# Refining an antibody against a DUF1330 protein

The target was a protein containing DUF1330, a domain of unknown function. The site combined a helical face, neighboring strands and a long loop with several acidic and polar residues.

Target sequence: MSKAYWVSCYREISDPKKYASYIQLAIPAIAAGGGVFLARDVAAYAYEDGQQDRTIIIEFPDLESARATHDGEAYAAALEALGDGAVRDIRLVGGVSQA

Starting antibody Fv: VH: EVKLVESGGGLVKPGGSLKLSCAASGFLFKNYRISWVRQTADKRLEWVASISSGGRSHYSGSVKGRFTISRDIARNILYLQMSSLRSEDTAMYYCARLTGTFPDSDYWGQGTLVTVSA VL: DVVVTQTPLSLPVSLGDQASISCRSSQSFNYLLFWFDFEWYLQKPGQSPKLLIYKVSNRYSGVPDRFSGSGSGTDFTLKISRVEAEDLGVYYCFQSLGDPYTFGGGTKLEIK

Predicted structure:
């Protein structure tokens, strides 16, 4: 079973209070789904169409657990708190198989 | 090498207009939040405006409605269009990349002086 | 608006003294720690401000270890363990966590 990755690239945070509320709910929801943060910071460098904004990489045991976490009830509450407070590019992707 | 160079400062009468420019080399404005910061004669620093990497502008309350931050992505130039200038706008204006997220991320220009006086 | 209040306004010291500068924010930032660009700058005469401390407590490249930053919530402190002549100038704190971004009013570090 290959690990999977939730990659979140922030494009804008227009409401820091809504974002703070989102984080408070999202972190426990992600942990409950088996997610482990590998990166969680503003990008140190940005190239081409990249932006120096918050960039998150979360490792999950498999793609099914990542998707179940995103689509689950606990994370839905986090999304409700976020509302229109941020714009993000979120992708779930399978890891490279190790030979 | 990262370098920021401001220009366009000068003497202007109250109610007048002035456009500042900041030319950047060593990085692209489209990738970073860039700010205008001003310093008055009493050495107080005041953030004036920022433009995010995505092009969203933010302004301090003291300049909102009078100043416009913009950029020319192709030429890598940042602008500050100043209108309805007041004596309180007299300051040294700096162009800066203020995101201190990593040890070598902070860059300031040398400033351009704006004087608003009759 | 987020307001940052910096104290003291003037800080006379003898060389070798410890110095301490405080900033207080009108808004708590506990939930935004990964967001935290709470910074300290030093401006020497005739120069642009230069970054000393970023993310509350991290020293910028080339900053001596006698400088340290700390804080959380609303209260932030810059300490200089032993002041040297090259440390003289005006210190500013800066927050970019709330809108608008704000500088502290400045602290002039000067010899008694």
């Amino acid at each position: 079973m290959s690990k999977a990755y939730w990659v979140s690239c922030y494009r804008e945070i227009s409401d820091p209070k809504k974002y703070a509320s989102y984080i408070q709910l999202a972190i426990p929801a992600i942990a409950a789904g088996g997610g482990v943060f590998l990166a969680r910071d503003v990008a140190a460098y940005a190239y081409e169409d990249g932006q120096q904004d918050r960039t998150i990489i979360i490792e999950f045991p498999d793609l099914e657990s990542a998707r179940a976490t995103h689509d689950g009830e606990a994370y839905a509450a986090a999304l409700e708190a976020l509302g229109d407070g941020a714009v993000r590019d979120i992708r779930l992707v399978g890891g490279v198989s190790q030979a | 090498e990262v370098k920021l160079v401001e220009s366009g400062g000068g003497l202007v009468k109250p109610g007048g207009s002035l456009k500042l420019s900041c030319a950047a080399s060593g990085f692209l404005f489209k990738n970073y939040r860039i700010s205008w910061v001003r310093q008055t004669a009493d050495k107080r620093l005041e953030w004036v405006a920022s433009i995010s990497s995505g092009g969203r502008s933010h302004y301090s309350g003291s300049v909102k409605g009078r100043f416009t931050i913009s950029r020319d992505i192709a030429r890598n130039i940042l602008y500050l269009q100043m209108s309805s200038l007041r004596s309180e706008d007299t300051a040294m204006y700096y162009c800066a990349r203020l995101t201190g997220t990593f040890p070598d991320s902070d860059y300031w220009g040398q400033g351009t002086l704006v004087t608003v006086s009759a | 608006d987020v307001v940052v209040t910096q104290t003291p306004l003037s800080l006379p010291v003898s060389l070798g003294d410890q110095a301490s500068i405080s900033c207080r924010s009108s808004q708590s930032f506990n939930y935004l720690l990964f967001w935290f660009d709470f910074e300290w700058y030093l401006q020497k005469p005739g120069q642009s401000p230069k970054l000393l401390i970023y993310k509350v407590s991290n020293r910028y490249s080339g900053v001596p270890d006698r400088f340290s930053g700390s804080g959380s919530g609303t209260d932030f402190t810059l300490k200089i363990s032993r002041v040297e002549a090259e440390d003289l100038g005006v210190y500013y704190c800066f927050q970019s966590l709330g809108d608008p971004y704000t500088f502290g009013g400045g602290t002039k570090l000067e010899i008694k």

All structures and binding outcomes here were computed, not measured. Residues are numbered sequentially along each chain, not by an antibody scheme. Each round mutated the template, meaning the best design so far.

## The third CDRs and the long loop

In round 1, the binder carrying heavy Phe102 to Thr, light Leu33 to Gly and light Pro100 to Tyr was predicted to outperform the starting template. Heavy Thr102 kept the phenylalanine's contact with target Ala44 but lost Tyr45, and light position 33 made no steady contact in either form. Light Tyr100, unlike the proline, packed against target Pro16, as did light Leu97. Aromatic rings suit proline's flat surface, so this may have helped, though no mutation was isolated. All three were carried forward.

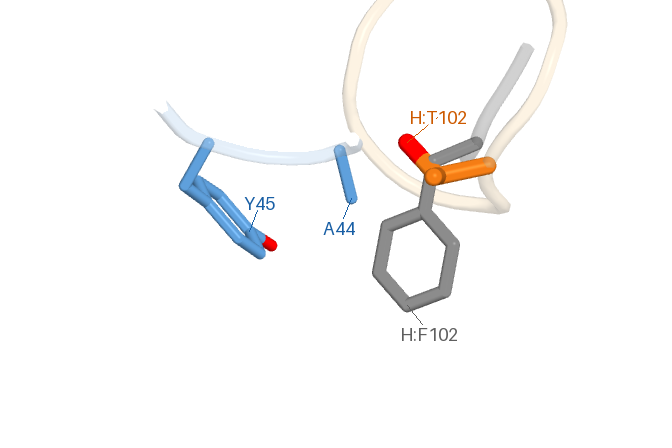
Heavy Phe102 to Thr beside target Ala44 and Tyr45, with the old side chain gray, the new one orange and target residues blue. The close-ups each come from a single predicted structure, whose polar contacts are dashed; the text counts only contacts that most of the models share.

In round 2, predicted affinity following heavy Asn31 to Gly, heavy Asp104 to Tyr and light Phe34 to Trp was about unchanged. Heavy Gly31 kept a backbone hydrogen bond with target Gln52 but lost the asparagine's bonds to the Glu48 and Gly50 backbone. Heavy Tyr104 traded a hydrogen bond to target Tyr45 for packing on Ala44, while light Trp34 spread from target Ile27 onto Ile23, Phe37 and Arg40. Added packing may have offset lost bonds. The template stayed.

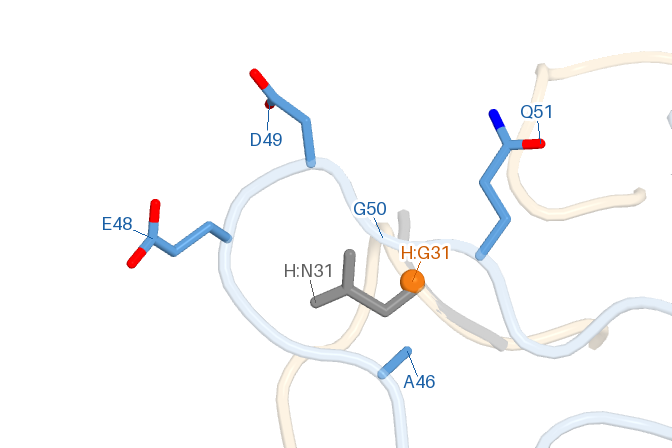
Heavy Asn31 to Gly beside target Ala46 and Glu48 through Gln51.

In round 3, light Tyr31 to Ala and light Asp99 to Val appeared to leave the modelled binder no better or worse. The alanine lost packing on target Ile23. The valine removed a negative charge near target Glu12 and packed on Glu12 and Ser14, retaining only the backbone-to-backbone bond with Ile13. Relief of repulsion may have balanced the losses, and neither mutation was kept.

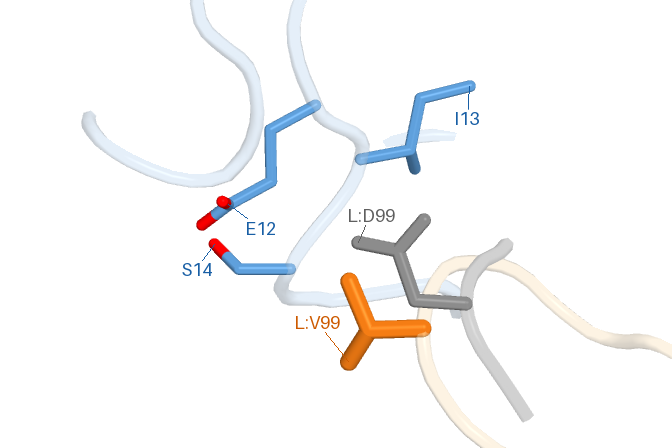
Light Asp99 to Val beside target Glu12, Ile13 and Ser14.

## The strands and the start of the helix

In round 4, with heavy Arg56 to Tyr and light Leu97 to Phe, the modelled complex seemed far more tightly bound. Heavy Tyr56 gave up a salt bridge with target Glu12 but packed against both Arg11 and Glu12. Light Phe97 extended the leucine's contact with target Pro16 to Lys17. Both rings plausibly benefited from lying against the carbon stems of long, charged side chains. Heavy Arg33 also gained a salt bridge with target Asp53. The pair entered the template.

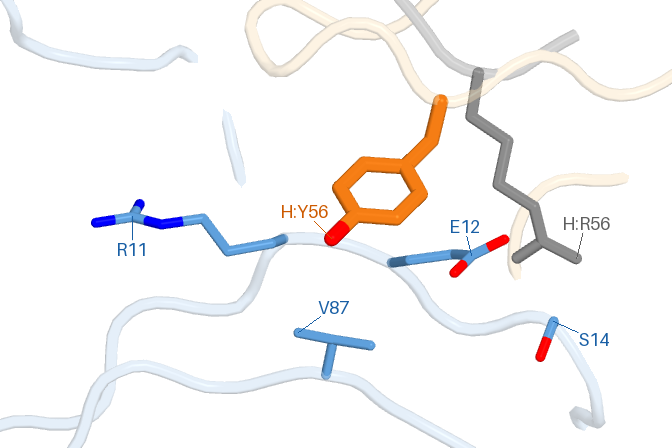
Heavy Arg56 to Tyr beside target Arg11, Glu12, Ser14 and Val87.

In round 5, the variant with heavy Arg33 to Lys and heavy Thr101 to Pro was expected to bind less tightly than the template. Lysine preserved the charge but lost the bridge to target Asp53, perhaps lacking arginine's reach. The proline still packed on target Val42 and added Ala44, while heavy Ser53 lost its hydrogen bond to target Asp53. Both mutations were dropped.

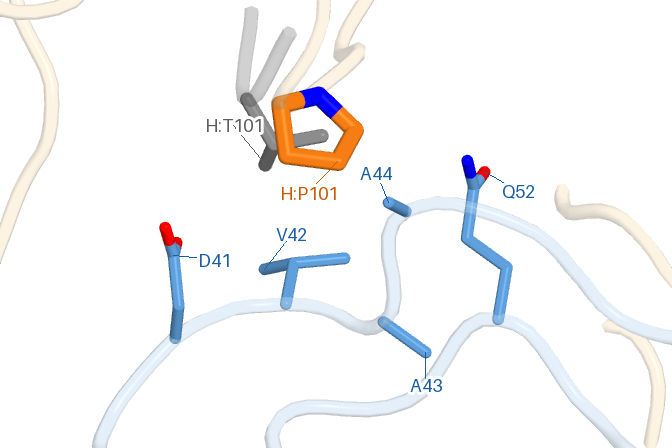
Heavy Thr101 to Pro beside target Asp41 through Ala44 and Gln52.

## The acidic loop and its surroundings

In round 6, the binder carrying heavy Lys30 to Ile, heavy Ser53 to Gln and light Phe36 to Gln was predicted to underperform the template badly. In the template, heavy Lys30 paired with target Asp49, heavy Ser53 packed on Gln51 and bonded to Asp53, and light Phe36 grazed Ile13. The variant could not be placed reliably, so its contacts were unknown. Lost charge pairing or crowding at the serine's position were possible causes. The template stayed.

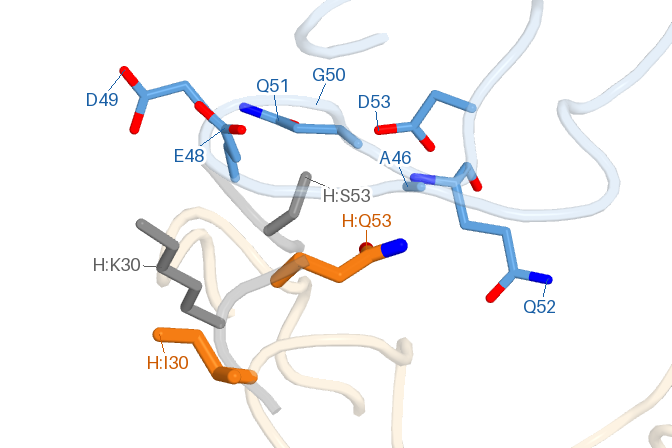
Heavy Ser53 to Gln and Lys30 to Ile beside target Ala46 and Glu48 through Asp53.

In round 7, computed affinity following heavy Arg97 to Lys, light Asn30 to Gly and light Gly33 to Ala was essentially unchanged. Heavy position 97 only brushed target Gln52 either way, light position 30 had no steady partner, and light Ala33 lost a faint contact with target Arg40. The heavy Arg33 salt bridge also disappeared, suggesting it was not indispensable. Nothing was kept.

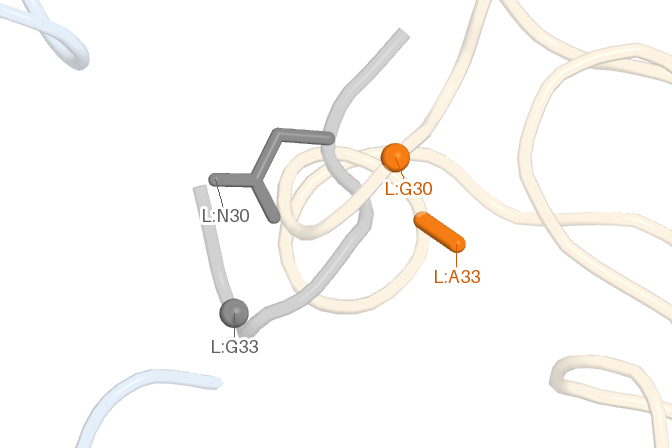
Light Gly33 to Ala and Asn30 to Gly, with the old binder laid onto the new pose and no target residue close enough to draw.

In round 8, heavy Thr101 to Pro and light Gly33 to Phe appeared to leave the modelled binder much worse at binding. This time the proline lost target Val42, and the phenylalanine only skimmed target Ile23 and Ile27. Heavy Asn31 and Tyr32 lost their bonds to the target Ala46 backbone. Proline may have distorted CDR-H3, or the bulky ring CDR-L1. Both were discarded.

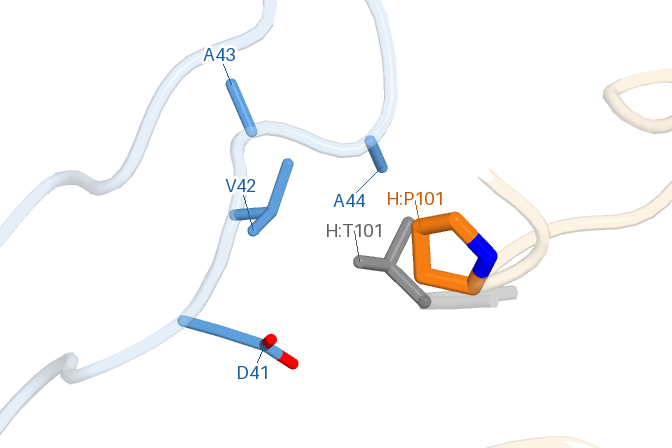
Heavy Thr101 to Pro beside target Asp41 through Ala44.

In round 9, with heavy Leu28 to Thr, the modelled complex seemed just as tightly bound. The smaller threonine lost the leucine's packing on target Tyr47, so that contact apparently contributed little. The template kept leucine.

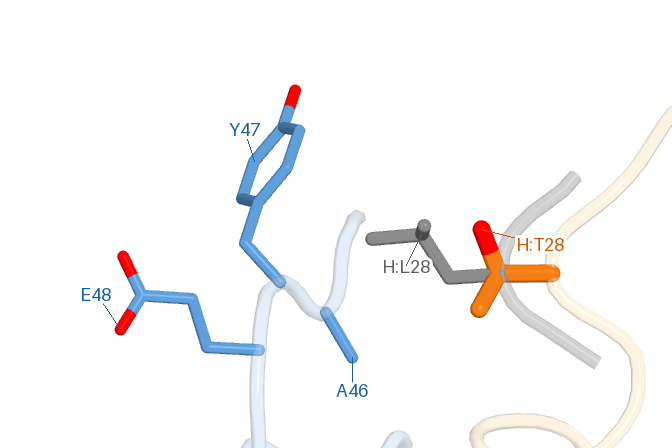
Heavy Leu28 to Thr beside target Ala46, Tyr47 and Glu48.

## The light chain along the helix

In round 10, the light Phe29 to Leu variant was expected to bind more tightly than the template. Neither residue touched the target steadily, but light Tyr31 gained packing on target Ala20, and light Leu32 on Ile23 and Gln24. The smaller side chain may have let CDR-L1 settle against the helix. This variant became the template.

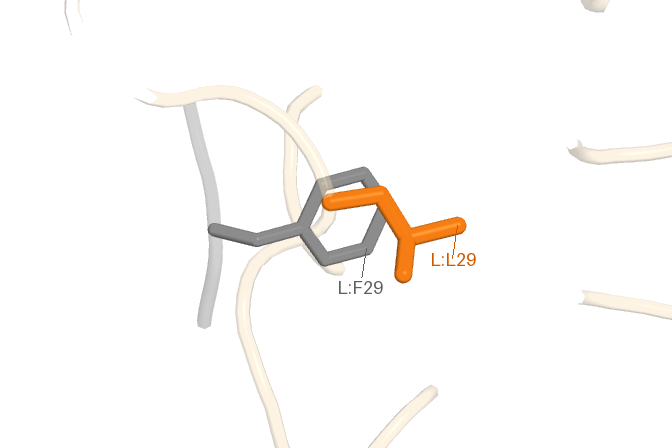
Light Phe29 to Leu, with no target residue close enough to draw.

In round 11, the binder carrying heavy Asn31 to Arg, light Tyr31 to Phe and light Phe97 to Pro was predicted to fall far short of the template. The arginine packed along target Ala46 to Glu48 but lost the asparagine's bonds to the Ala46 and Gly50 backbone. Light Phe31 lost target Ala20 and barely reached Ile23, while light Pro97 lost Lys17 and only grazed Pro16. With both loop and helix contacts eroded, no single cause stood out. The template stayed.

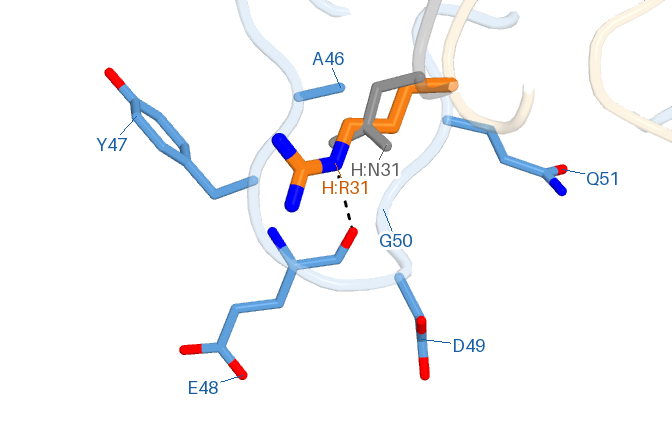
Heavy Asn31 to Arg beside target Ala46 through Gln51.

In round 12, predicted affinity following light Trp35 to Ser and light Phe97 to Met was much lower. The serine lost the tryptophan's backbone hydrogen bond to target Arg54, and the methionine reached Pro16 but not Lys17. Light Leu32 also left target Ile23 and Gln24. Since the Arg54 bond had vanished in round 9 without predicted cost, lost packing seemed the likelier cause. Neither mutation was kept.

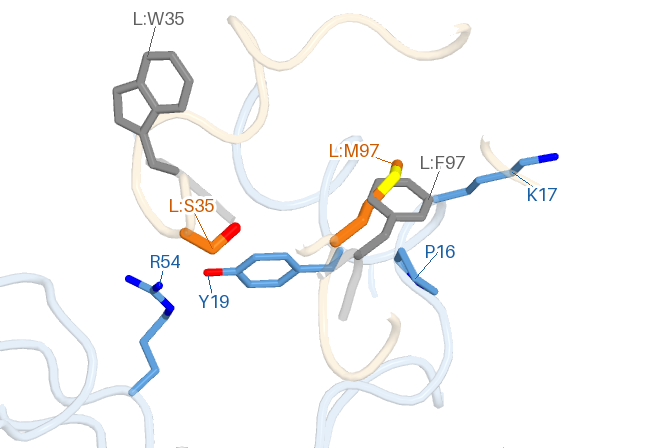
Light Phe97 to Met and Trp35 to Ser beside target Pro16, Lys17, Tyr19 and Arg54.

In round 13, light Leu32 to Tyr appeared to leave the modelled binder worse at binding. The tyrosine kept target Gln24 and Ile27 but exchanged Ile23 for Pro28. Compact, branched leucine probably fitted this hydrophobic patch better, and it was retained.

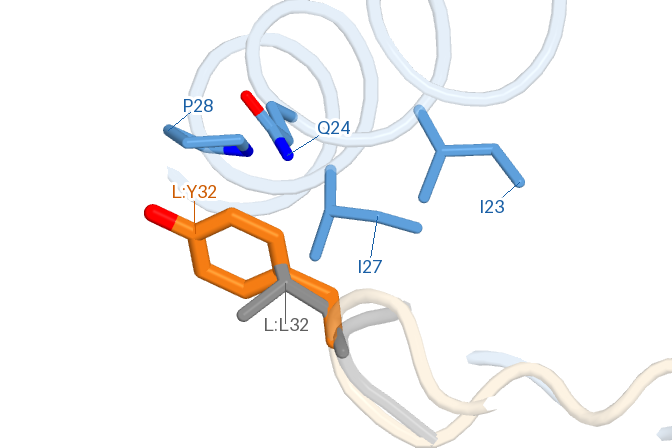
Light Leu32 to Tyr beside target Ile23, Gln24, Ile27 and Pro28.

## The tyrosines of CDR-H1 and CDR-H2

In round 14, with heavy Tyr32 to Phe, the modelled complex seemed more loosely bound. The ring still packed on target Gln52, but the hydrogen bond to the Ala46 backbone was gone. Because only a hydroxyl had been removed, that bond probably mattered. Tyrosine stayed.

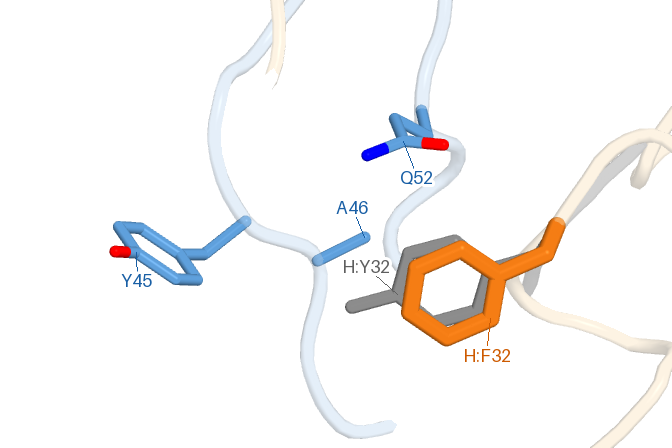
Heavy Tyr32 to Phe beside target Tyr45, Ala46 and Gln52.

In round 15, the variant with heavy Tyr32 to Ile and heavy Tyr56 to Asn was expected to bind less tightly than the template. The isoleucine likewise lost the bond to target Ala46 and scarcely touched Gln52. The asparagine hydrogen-bonded to target Glu12 but lost packing on Arg11. Neither was adopted.

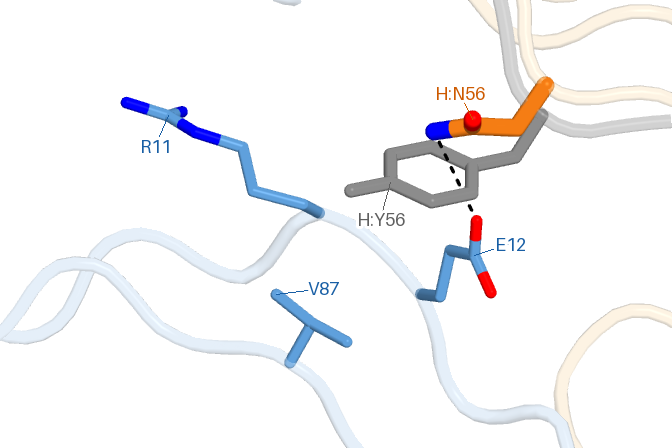
Heavy Tyr56 to Asn beside target Arg11, Glu12 and Val87.

## The whole interface

The best design came from round 10 and was predicted to bind far better than the start, with a confidently modelled interface. It carried heavy Tyr56 and Thr102 and light Leu29, Gly33, Phe97 and Tyr100.

Final sequence: VH: EVKLVESGGGLVKPGGSLKLSCAASGFLFKNYRISWVRQTADKRLEWVASISSGGYSHYSGSVKGRFTISRDIARNILYLQMSSLRSEDTAMYYCARLTGTTPDSDYWGQGTLVTVSA VL: DVVVTQTPLSLPVSLGDQASISCRSSQSLNYLGFWFDFEWYLQKPGQSPKLLIYKVSNRYSGVPDRFSGSGSGTDFTLKISRVEAEDLGVYYCFQSFGDYYTFGGGTKLEIK

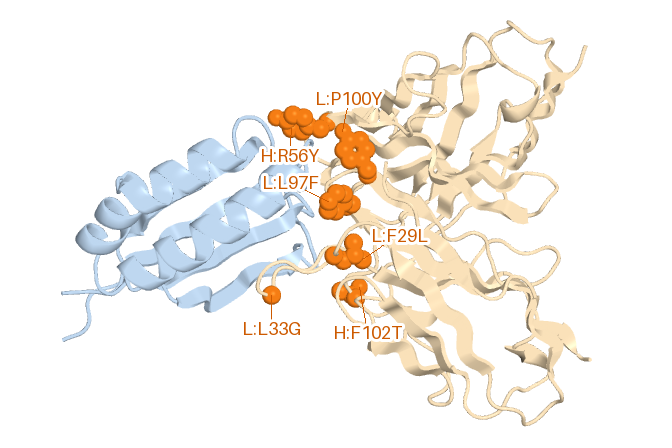
The final complex, with the target pale blue, the binder pale orange and side chains that differ from the start as orange spheres.

Along the target's long loop, the predictions favored polar partners, most clearly the hydroxyl of heavy Tyr32 at the Ala46 backbone. Heavy Asn31 also bonded to that loop, while heavy Lys30 paired with target Asp49 and heavy Arg33 and Ser53 met Asp53, though none was tested alone.

On the helix, the predictions favored hydrophobic packing of the right size: light Leu32 against target Ile23, Gln24 and Ile27, with leucine at light position 29 apparently supporting it. They also favored aromatic rings at light 97 and 100 around target Pro16 and at heavy 56 across Arg11 and Glu12, although these were introduced only in combination.

The clearest things to avoid were removing the heavy Tyr32 hydroxyl and enlarging light Leu32 to tyrosine. Proline at heavy 101, phenylalanine at light 33, serine at light 35 and replacements for light Phe97 appeared only in designs predicted to bind more weakly, but always alongside other mutations.